This site on a Treponema acetyltransferase (GNAT) domain protein posed a problem of mixed chemistry. An acidic stretch, a pair of arginines, nonpolar side chains and exposed backbone all lay within reach of one nanobody. Covering charged and polar groups strips away their water, so a binder had to offer them new partners while also fitting against the greasy surface between them.

Target sequence: MIFRAALPSDIRAIMDIESASFDAATRESEAVFLSRIEICENCFIVFEDVERHRICGYFSAEKWERIPDSDKAFSLEHDPVSSHRPAGSVLYLSSFALLPEYRGCGIGKKLFAQSVEHFSSGNPEVKTALLLVNEAWRGARHIYRKNGFSELRRIENFFAEDGVKTAGIIMTKAL

Starting nanobody: EVQLVESGGGVVQPGGSLRLSCVASRIDIEGQIMAWYRQTPGNQRDWLATIRDDGGGNYADSVKGRFTVSRDNAKNTVYLQMNSLRPEDTALYYCRDFEYGYWGQGTLVTVSS

Predicted structure:
Amino acid sequence: MIFRAALPSDIRAIMDIESASFDAATRESEAVFLSRIEICENCFIVFEDVERHRICGYFSAEKWERIPDSDKAFSLEHDPVSSHRPAGSVLYLSSFALLPEYRGCGIGKKLFAQSVEHFSSGNPEVKTALLLVNEAWRGARHIYRKNGFSELRRIENFFAEDGVKTAGIIMTKAL
Amino acid sequence: EVQLVESGGGVVQPGGSLRLSCVASRIDIEGQIMAWYRQTPGNQRDWLATIRDDGGGNYADSVKGRFTVSRDNAKNTVYLQMNSLRPEDTALYYCRDFEYGYWGQGTLVTVSS
Repeated sequence: MIFRAALPSDIRAIMDIESASFDAATRESEAVFLSRIEICENCFIVFEDVERHRICGYFSAEKWERIPDSDKAFSLEHDPVSSHRPAGSVLYLSSFALLPEYRGCGIGKKLFAQSVEHFSSGNPEVKTALLLVNEAWRGARHIYRKNGFSELRRIENFFAEDGVKTAGIIMTKAL
Repeated sequence: EVQLVESGGGVVQPGGSLRLSCVASRIDIEGQIMAWYRQTPGNQRDWLATIRDDGGGNYADSVKGRFTVSRDNAKNTVYLQMNSLRPEDTALYYCRDFEYGYWGQGTLVTVSS
């Protein structure tokens, strides 16, 4: 499995992965994904299964000027065009998804670490990586801690899903 | 590959009971939130119940008081006890893990006189 910069021509494959990963109510639009590909060349990658000749995942990021003090800046509805700053020193890891058949076998852990390194190398002005994770995603939080992320703060009742409300945990890593 | 396998479905008369099981493999459910859904043909899956990592349950209004969710972490299994079943409970029943979003293949429950 290899990865490369996303191209606008990848949009159909990306939308297939999005549809396999999220319900229609939580999916981002094709237009949003196209804008993410175009606003930051070194912030959006796709993962290729060379053996099966298909795109099996993607990882997108944005650059921000600083870690926001406001919880609203982390809104699930924020506009990446308006928040991204090309010279930003904070790398916000906005979305990481794999097709279901590639999950749960350790490959996501490897791809996460390699992708963060790739983003850091391609954006030398970035000093800090930043992400928001559901408090109930214990596997993901474990992976992030092992990769040098630590909890900065919590946004209570950030997610509402399956009859439960959970906090969003903001985690950071110095690069 | 992670698998969730539902079982325990079948045909039962109105007012009857069934106990569904969901056995997970290649994922440890201890510390995970798990959920039960059901689906009729041509409709979206409906959320029914969620069991938290501490064993606490949340329920949709349509099943509260009739259905009970539980877990056995040593067997890597969650359960749905369904009592006072009604014809409208006829559906394909699925379990789902909260973090990764895996679905099982489902187990069919038919409630008919």

Residues were numbered sequentially along each chain, not by an antibody scheme. At the start, the nanobody's A35, Y37, W47, T50 and R96 surrounded the target's D162, while its CDR3 loop ran past target residues A136 to A140 and on to R103. Each mutant was a change to the nanobody, compared with the baseline, the best design up to that point. All structures and binding outcomes here were predicted by computer, and none was measured.

## Mutant 1: N58S+F98Y

N58 in CDR2 only grazed the target's G163 and V164, whereas F98 in CDR3 lay against A136, W137, E161, D162 and V164. Computed binding was essentially unchanged, and the baseline stayed. S58 hydrogen-bonded to the G163 backbone, while Y98 lost touch with D162 and V164. A gain and a loss may have cancelled.

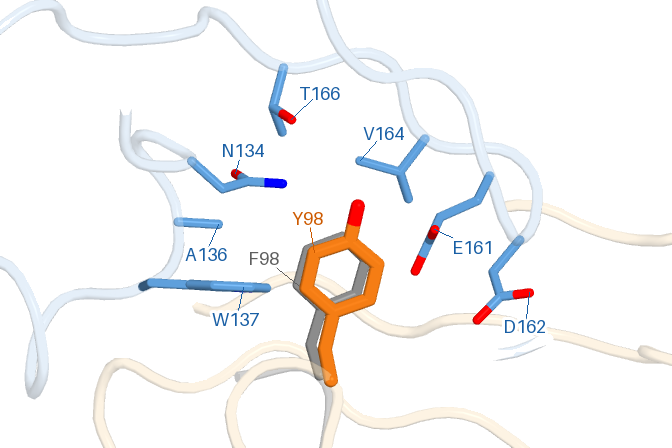
F98Y near target A136, W137, E161 and D162, with the old side chain gray, the new one orange and target residues blue. These views use one predicted model apiece and draw its polar contacts as dashes; only those that persist from model to model count as bonds in the text.

## Mutant 2: G31R+R96K

The backbone of G31 in CDR1 hydrogen-bonded to target R138, and R96 in CDR3 formed salt bridges with E161 and D162. The modelled interaction got stronger, making this the new baseline. K96 bridged to D162 alone and packed against it, R31 merely brushed R138, and F98 reached the target's N134. Lysine's compact charged tip may have suited the crowded space around D162, though neither mutation was tested alone.

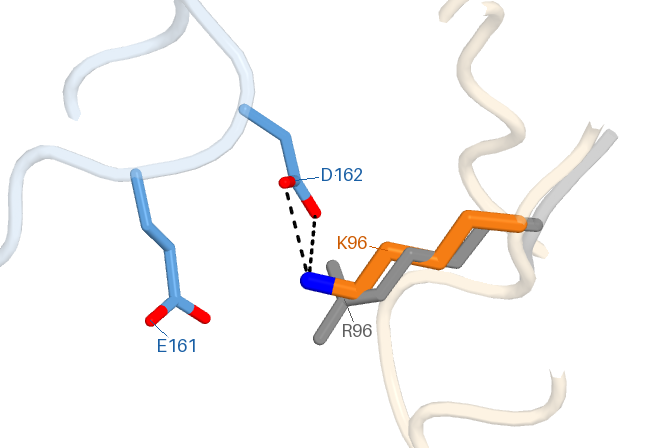
R96K beside target E161 and D162.

## Mutant 3: I33F

I33 in CDR1 rested on the target's A136. The mutation was predicted to stabilize the complex and was carried forward. F33 kept A136 and extended to V164 and T166, although F98 lost its contact with N134. The larger ring probably spanned a mostly nonpolar patch that isoleucine only partly covered.

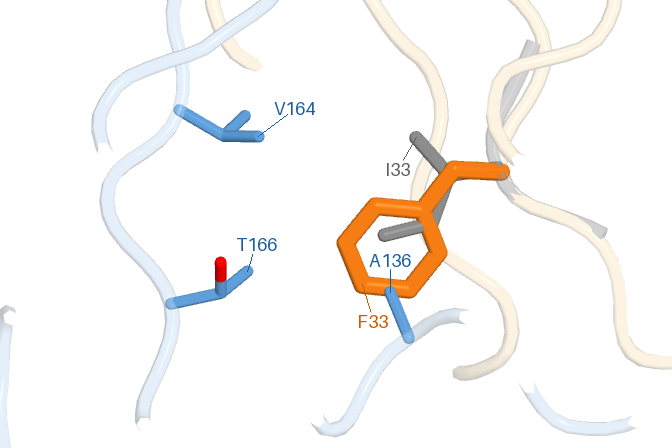
I33F with target A136, V164 and T166.

## Mutant 4: F33Y+K96L

F33 covered target A136, V164 and T166, and K96 paired with D162. Computed binding fell sharply, and no reliable pose emerged. Leucine could not balance the aspartate's charge, and tyrosine brought a hydroxyl to a largely nonpolar patch. Either could have been responsible.

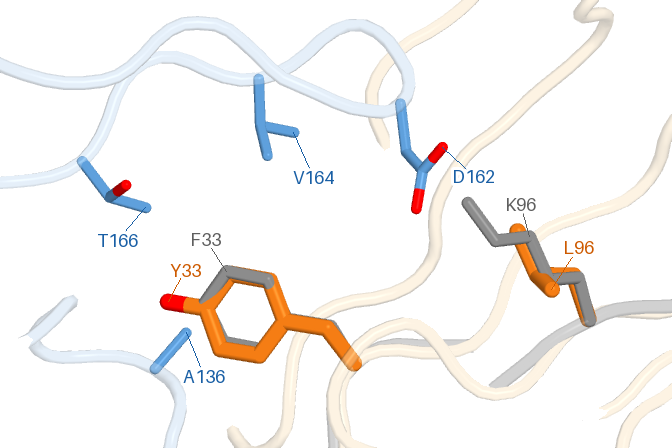
F33Y+K96L laid onto the earlier pose, with target A136, D162, V164 and T166.

## Mutant 5: N58W

In the baseline, N58 leaned on the target's V164. This single mutation was predicted to destabilize the complex severely. The nanobody could not be placed with confidence, so there were no new contacts to read, but the bulky indole plausibly lacked room beside the target's loop.

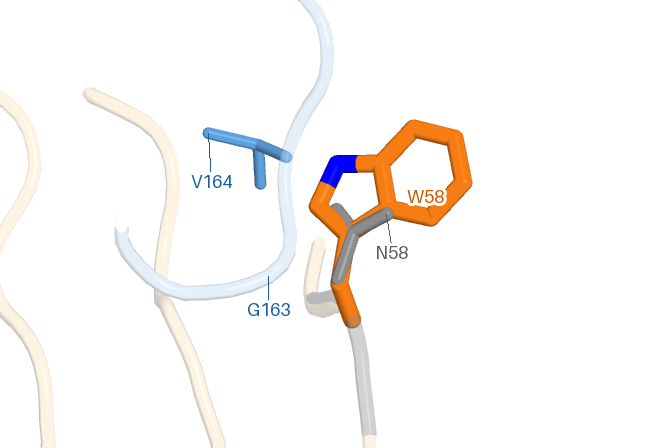
N58W laid onto the earlier pose, beside target G163 and V164.

## Mutant 6: D53E+K96R

D53 in CDR2 formed a salt bridge with target R138, as K96 did with D162. The modelled interaction got much weaker. Both bridges survived, but R96 lacked lysine's packing on D162, and E99 lost its hydrogen bond to the R138 backbone. Both replacements kept their charge while growing larger, which suggested a problem of geometry.

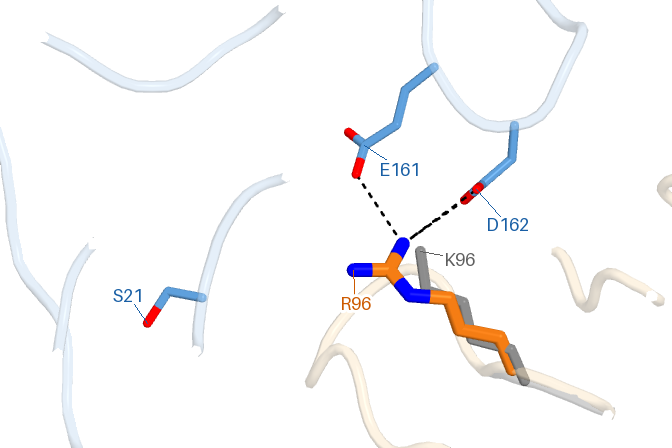
K96R with target E161 and D162.

## Mutant 7: R31D+D53L

Both positions met the target's R138, R31 by packing and D53 by a salt bridge. Computed binding went far down. L53 lay against the arginine without pairing its charge, and D31 hardly reached R138 or A136. An acid at 31 apparently could not make up for what was lost at the two positions.

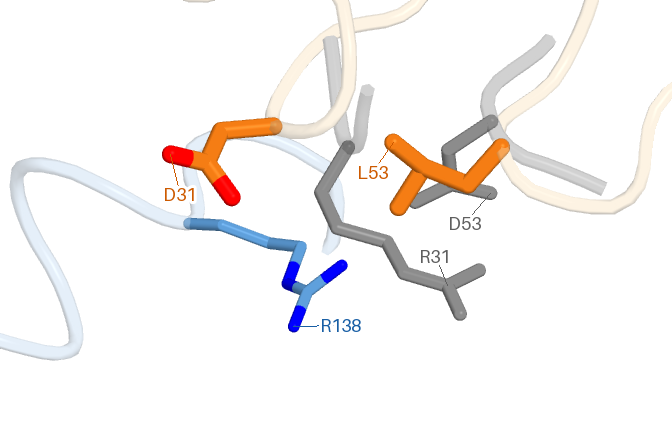
R31D+D53L around target R138.

## Mutant 8: R31Q+Y102F

R31 lay against target R138, while Y102 in CDR3 packed on R103 and hydrogen-bonded to its backbone. Computed binding went up, and both mutations entered the baseline. Q31 and F102 each kept the packing, though the hydrogen bond was gone. Glutamine may have relieved repulsion between neighboring arginines, but its share of the gain could not be separated from phenylalanine's.

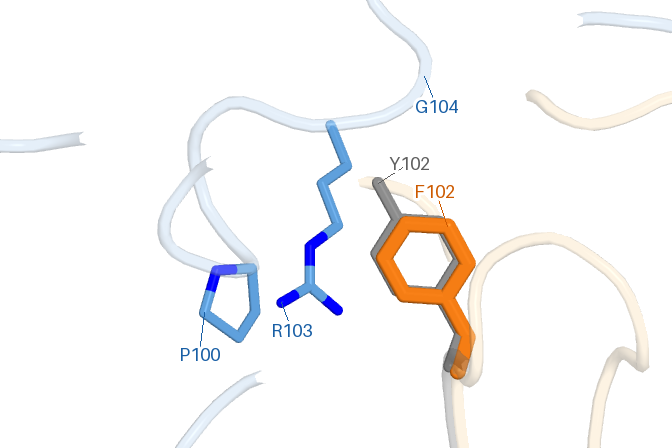
Y102F near target P100, R103 and G104.

## Mutant 9: T50L+Y100W

T50 in CDR2 hydrogen-bonded to the backbone of target D162 and touched V164, and the backbone of Y100 in CDR3 bonded to R103. The pair was predicted to destabilize the complex and was dropped. L50 kept only V164, and W100 just skimmed G104. The pose shifted, giving the nanobody's D28 and E30 backbone bonds to R138 but pulling F33 off V164 and A35 off D162. The larger side chains may have pushed the nanobody out of register.

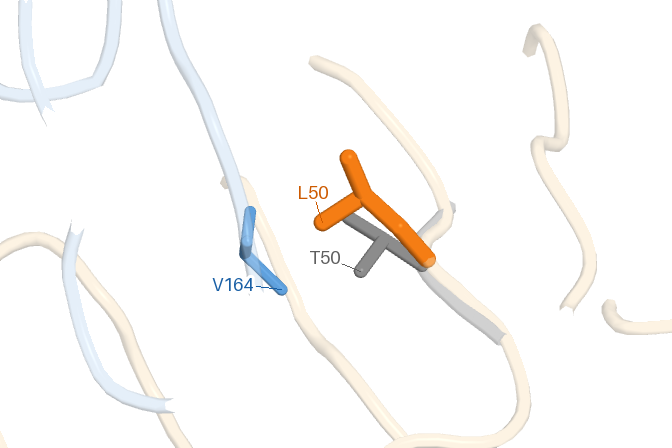
T50L beside target V164, with the old binder laid onto the new pose.

## Mutant 10: F33I+N58D

F33 now spanned the target's A136 and V164, and N58 also touched V164. The modelled interaction weakened greatly. I33 reached only A136, undoing the earlier gain, although F98 picked up V164. D58 still touched V164, but its negative charge may have been unwelcome near the target's acidic stretch.

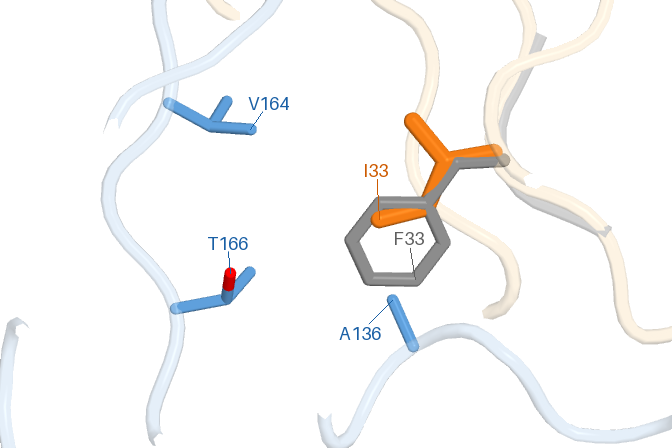
F33I with target A136, V164 and T166.

## Mutant 11: D53E+Y100D

D53 paired with target R138, and Y100 held R103 through its backbone. A large drop in computed binding followed. E53 and D100 preserved both interactions, and F98 gained V164, so the contacts did not explain the result.

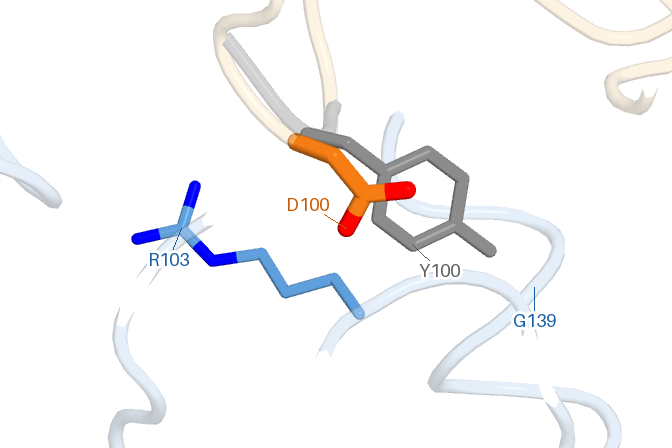
Y100D with target R103 and G139.

## Mutant 12: Q31N+F102T

Q31 and F102 rested on the target's R138 and R103, respectively. Together the mutations were predicted to destabilize the complex strongly. N31 scarcely reached R138, and T102 had no lasting contact. New contacts formed, including the nanobody's E1 with R103, but F33 left V164, A35 left D162 and F98 left W137. The shorter side chains probably supported the arginines too poorly to keep the center seated.

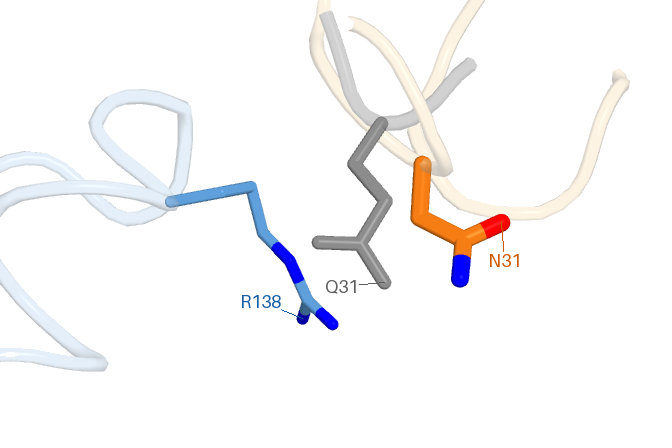
Q31N beside target R138.

## Mutant 13: T50V+D53E

T50 bonded to the backbone of target D162 and packed on V164, while D53 bridged to R138. Computed binding went down steeply. E53 kept the bridge, but V50 made only glancing contacts and N58 lost V164. Valine resembles threonine in shape but has no hydroxyl, so the missing hydrogen bond was a likely cost. D53E was also suspect, since every mutant carrying it had fared much worse.

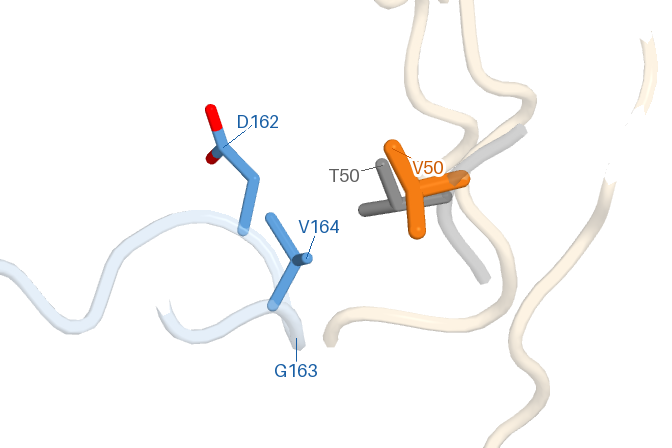
T50V with target D162, G163 and V164.

## Mutant 14: E99Y+F102M

E99 in CDR3 hydrogen-bonded to the backbone of target R138, G139 and A140 and packed on W137 and G139. F102 lay on R103. The modelled interaction got weaker. Y99 touched W137 and A140 without those bonds, and M102 only grazed R103. Q31 gained backbone bonds to R138 and G139, but D53 lost its salt bridge and F33 and A35 lost packing. Backbone NH groups at the start of a helix welcome a carboxylate, which tyrosine probably could not replace.

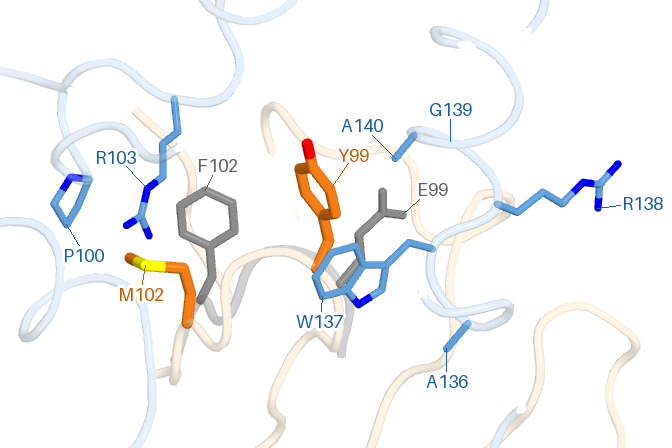
E99Y+F102M near target R103, W137, R138, G139 and A140.

## Mutant 15: D53Y

D53 contributed its salt bridge with target R138. Computed binding held about level, and the baseline was retained. Y53 packed on A136 and R138 and hydrogen-bonded to the A136 backbone, while Q31 lost contact with R138. The new contacts seemed to compensate, so the salt bridge itself was replaceable.

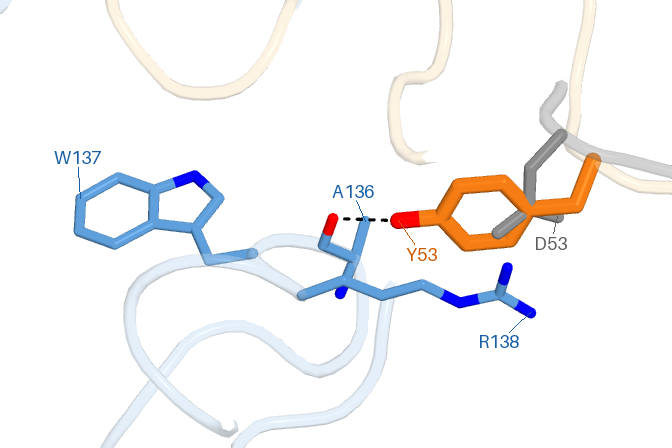
D53Y with target A136, W137 and R138.

## Mutant 16: N58D+F98Q

N58 touched target V164, and F98 sat among A136, W137, E161 and D162. The modelled interaction became far weaker, leaving no trustworthy pose. Swapping a central aromatic ring for a flexible polar side chain likely removed important packing, although N58D may also have contributed.

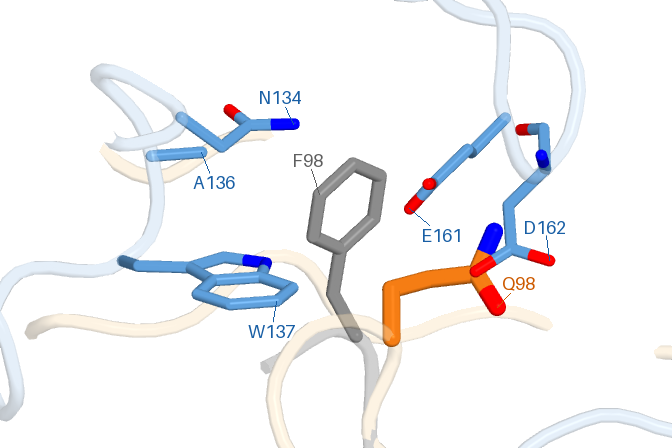
F98Q laid onto the earlier pose, among target N134, A136, W137, E161 and D162.

## Mutant 17: F33D+E99K

F33 covered target A136 and V164, and E99 bonded to the backbone from R138 to A140. The predicted result was a heavily destabilized complex with no dependable arrangement. Aspartate would have put a charge on the nonpolar patch, and lysine a positive group at the positive end of a helix. Either mismatch might have sufficed.

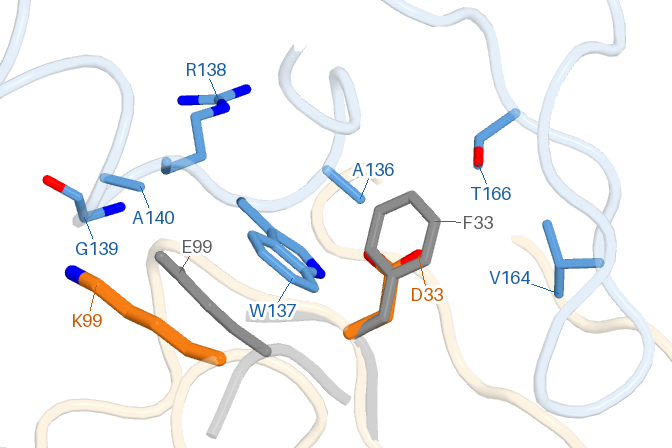
F33D+E99K laid onto the earlier pose, with target A136, R138, G139, A140 and V164.

## Mutant 18: Q31G+F33I

Q31 packed on target R138, and F33 on A136 and V164. With the starting residues restored at both positions, computed binding went down. G31 regained its backbone bond to R138, but I33 again reached only A136, and F98's added contact with V164 did not appear to compensate. This agreed with the benefit of I33F on its own.

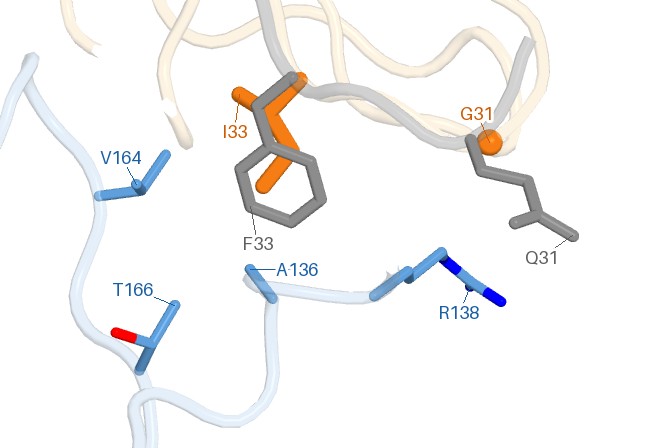
Q31G+F33I with target A136, R138, V164 and T166.

## What the predictions favored

The best design was mutant 8, which differed from the start by G31Q+I33F+R96K+Y102F. It had a confidently modelled interface and was predicted to bind far more strongly than the starting nanobody.

Final nanobody: EVQLVESGGGVVQPGGSLRLSCVASRIDIEQQFMAWYRQTPGNQRDWLATIRDDGGGNYADSVKGRFTVSRDNAKNTVYLQMNSLRPEDTALYYCKDFEYGFWGQGTLVTVSS

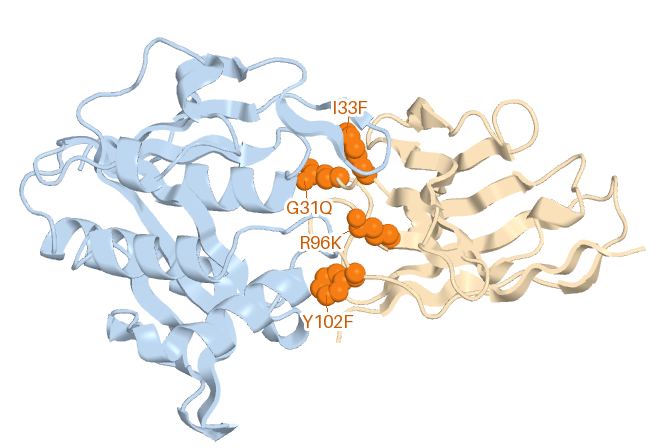
The whole final complex, with the target pale blue, the binder pale orange and side chains that differ from the start as orange spheres.

The predictions favored enclosing the target's D162 with a positive charge from the binder's K96, hydrogen bonds from Y37, W47 and T50, and packing from A35. Beside this, they favored aromatic rings, with F33 across target A136 and V164, and F98 against A136, W137 and the acidic stretch. The binder's E99 supplied a carboxylate for the target backbone from R138 to A140.

The target's arginines were best met by neutral side chains long enough to lie along them, Q31 on R138 and F102 on R103, helped by the backbone bond from Y100. Binder position 53 accepted aspartate or tyrosine, and position 58 suited a small, neutral, polar residue.

The predictions argued against tryptophan or aspartate at 58, glutamate at 53, shortening 31 and 102 together, and giving up the rings at 33 and 98, the hydroxyl at 50 or the charges at 96 and 99. Most of these warnings came from paired mutations and remained inferences. The clearest single lessons were the predicted gain from phenylalanine at 33 and the large predicted loss from tryptophan at 58.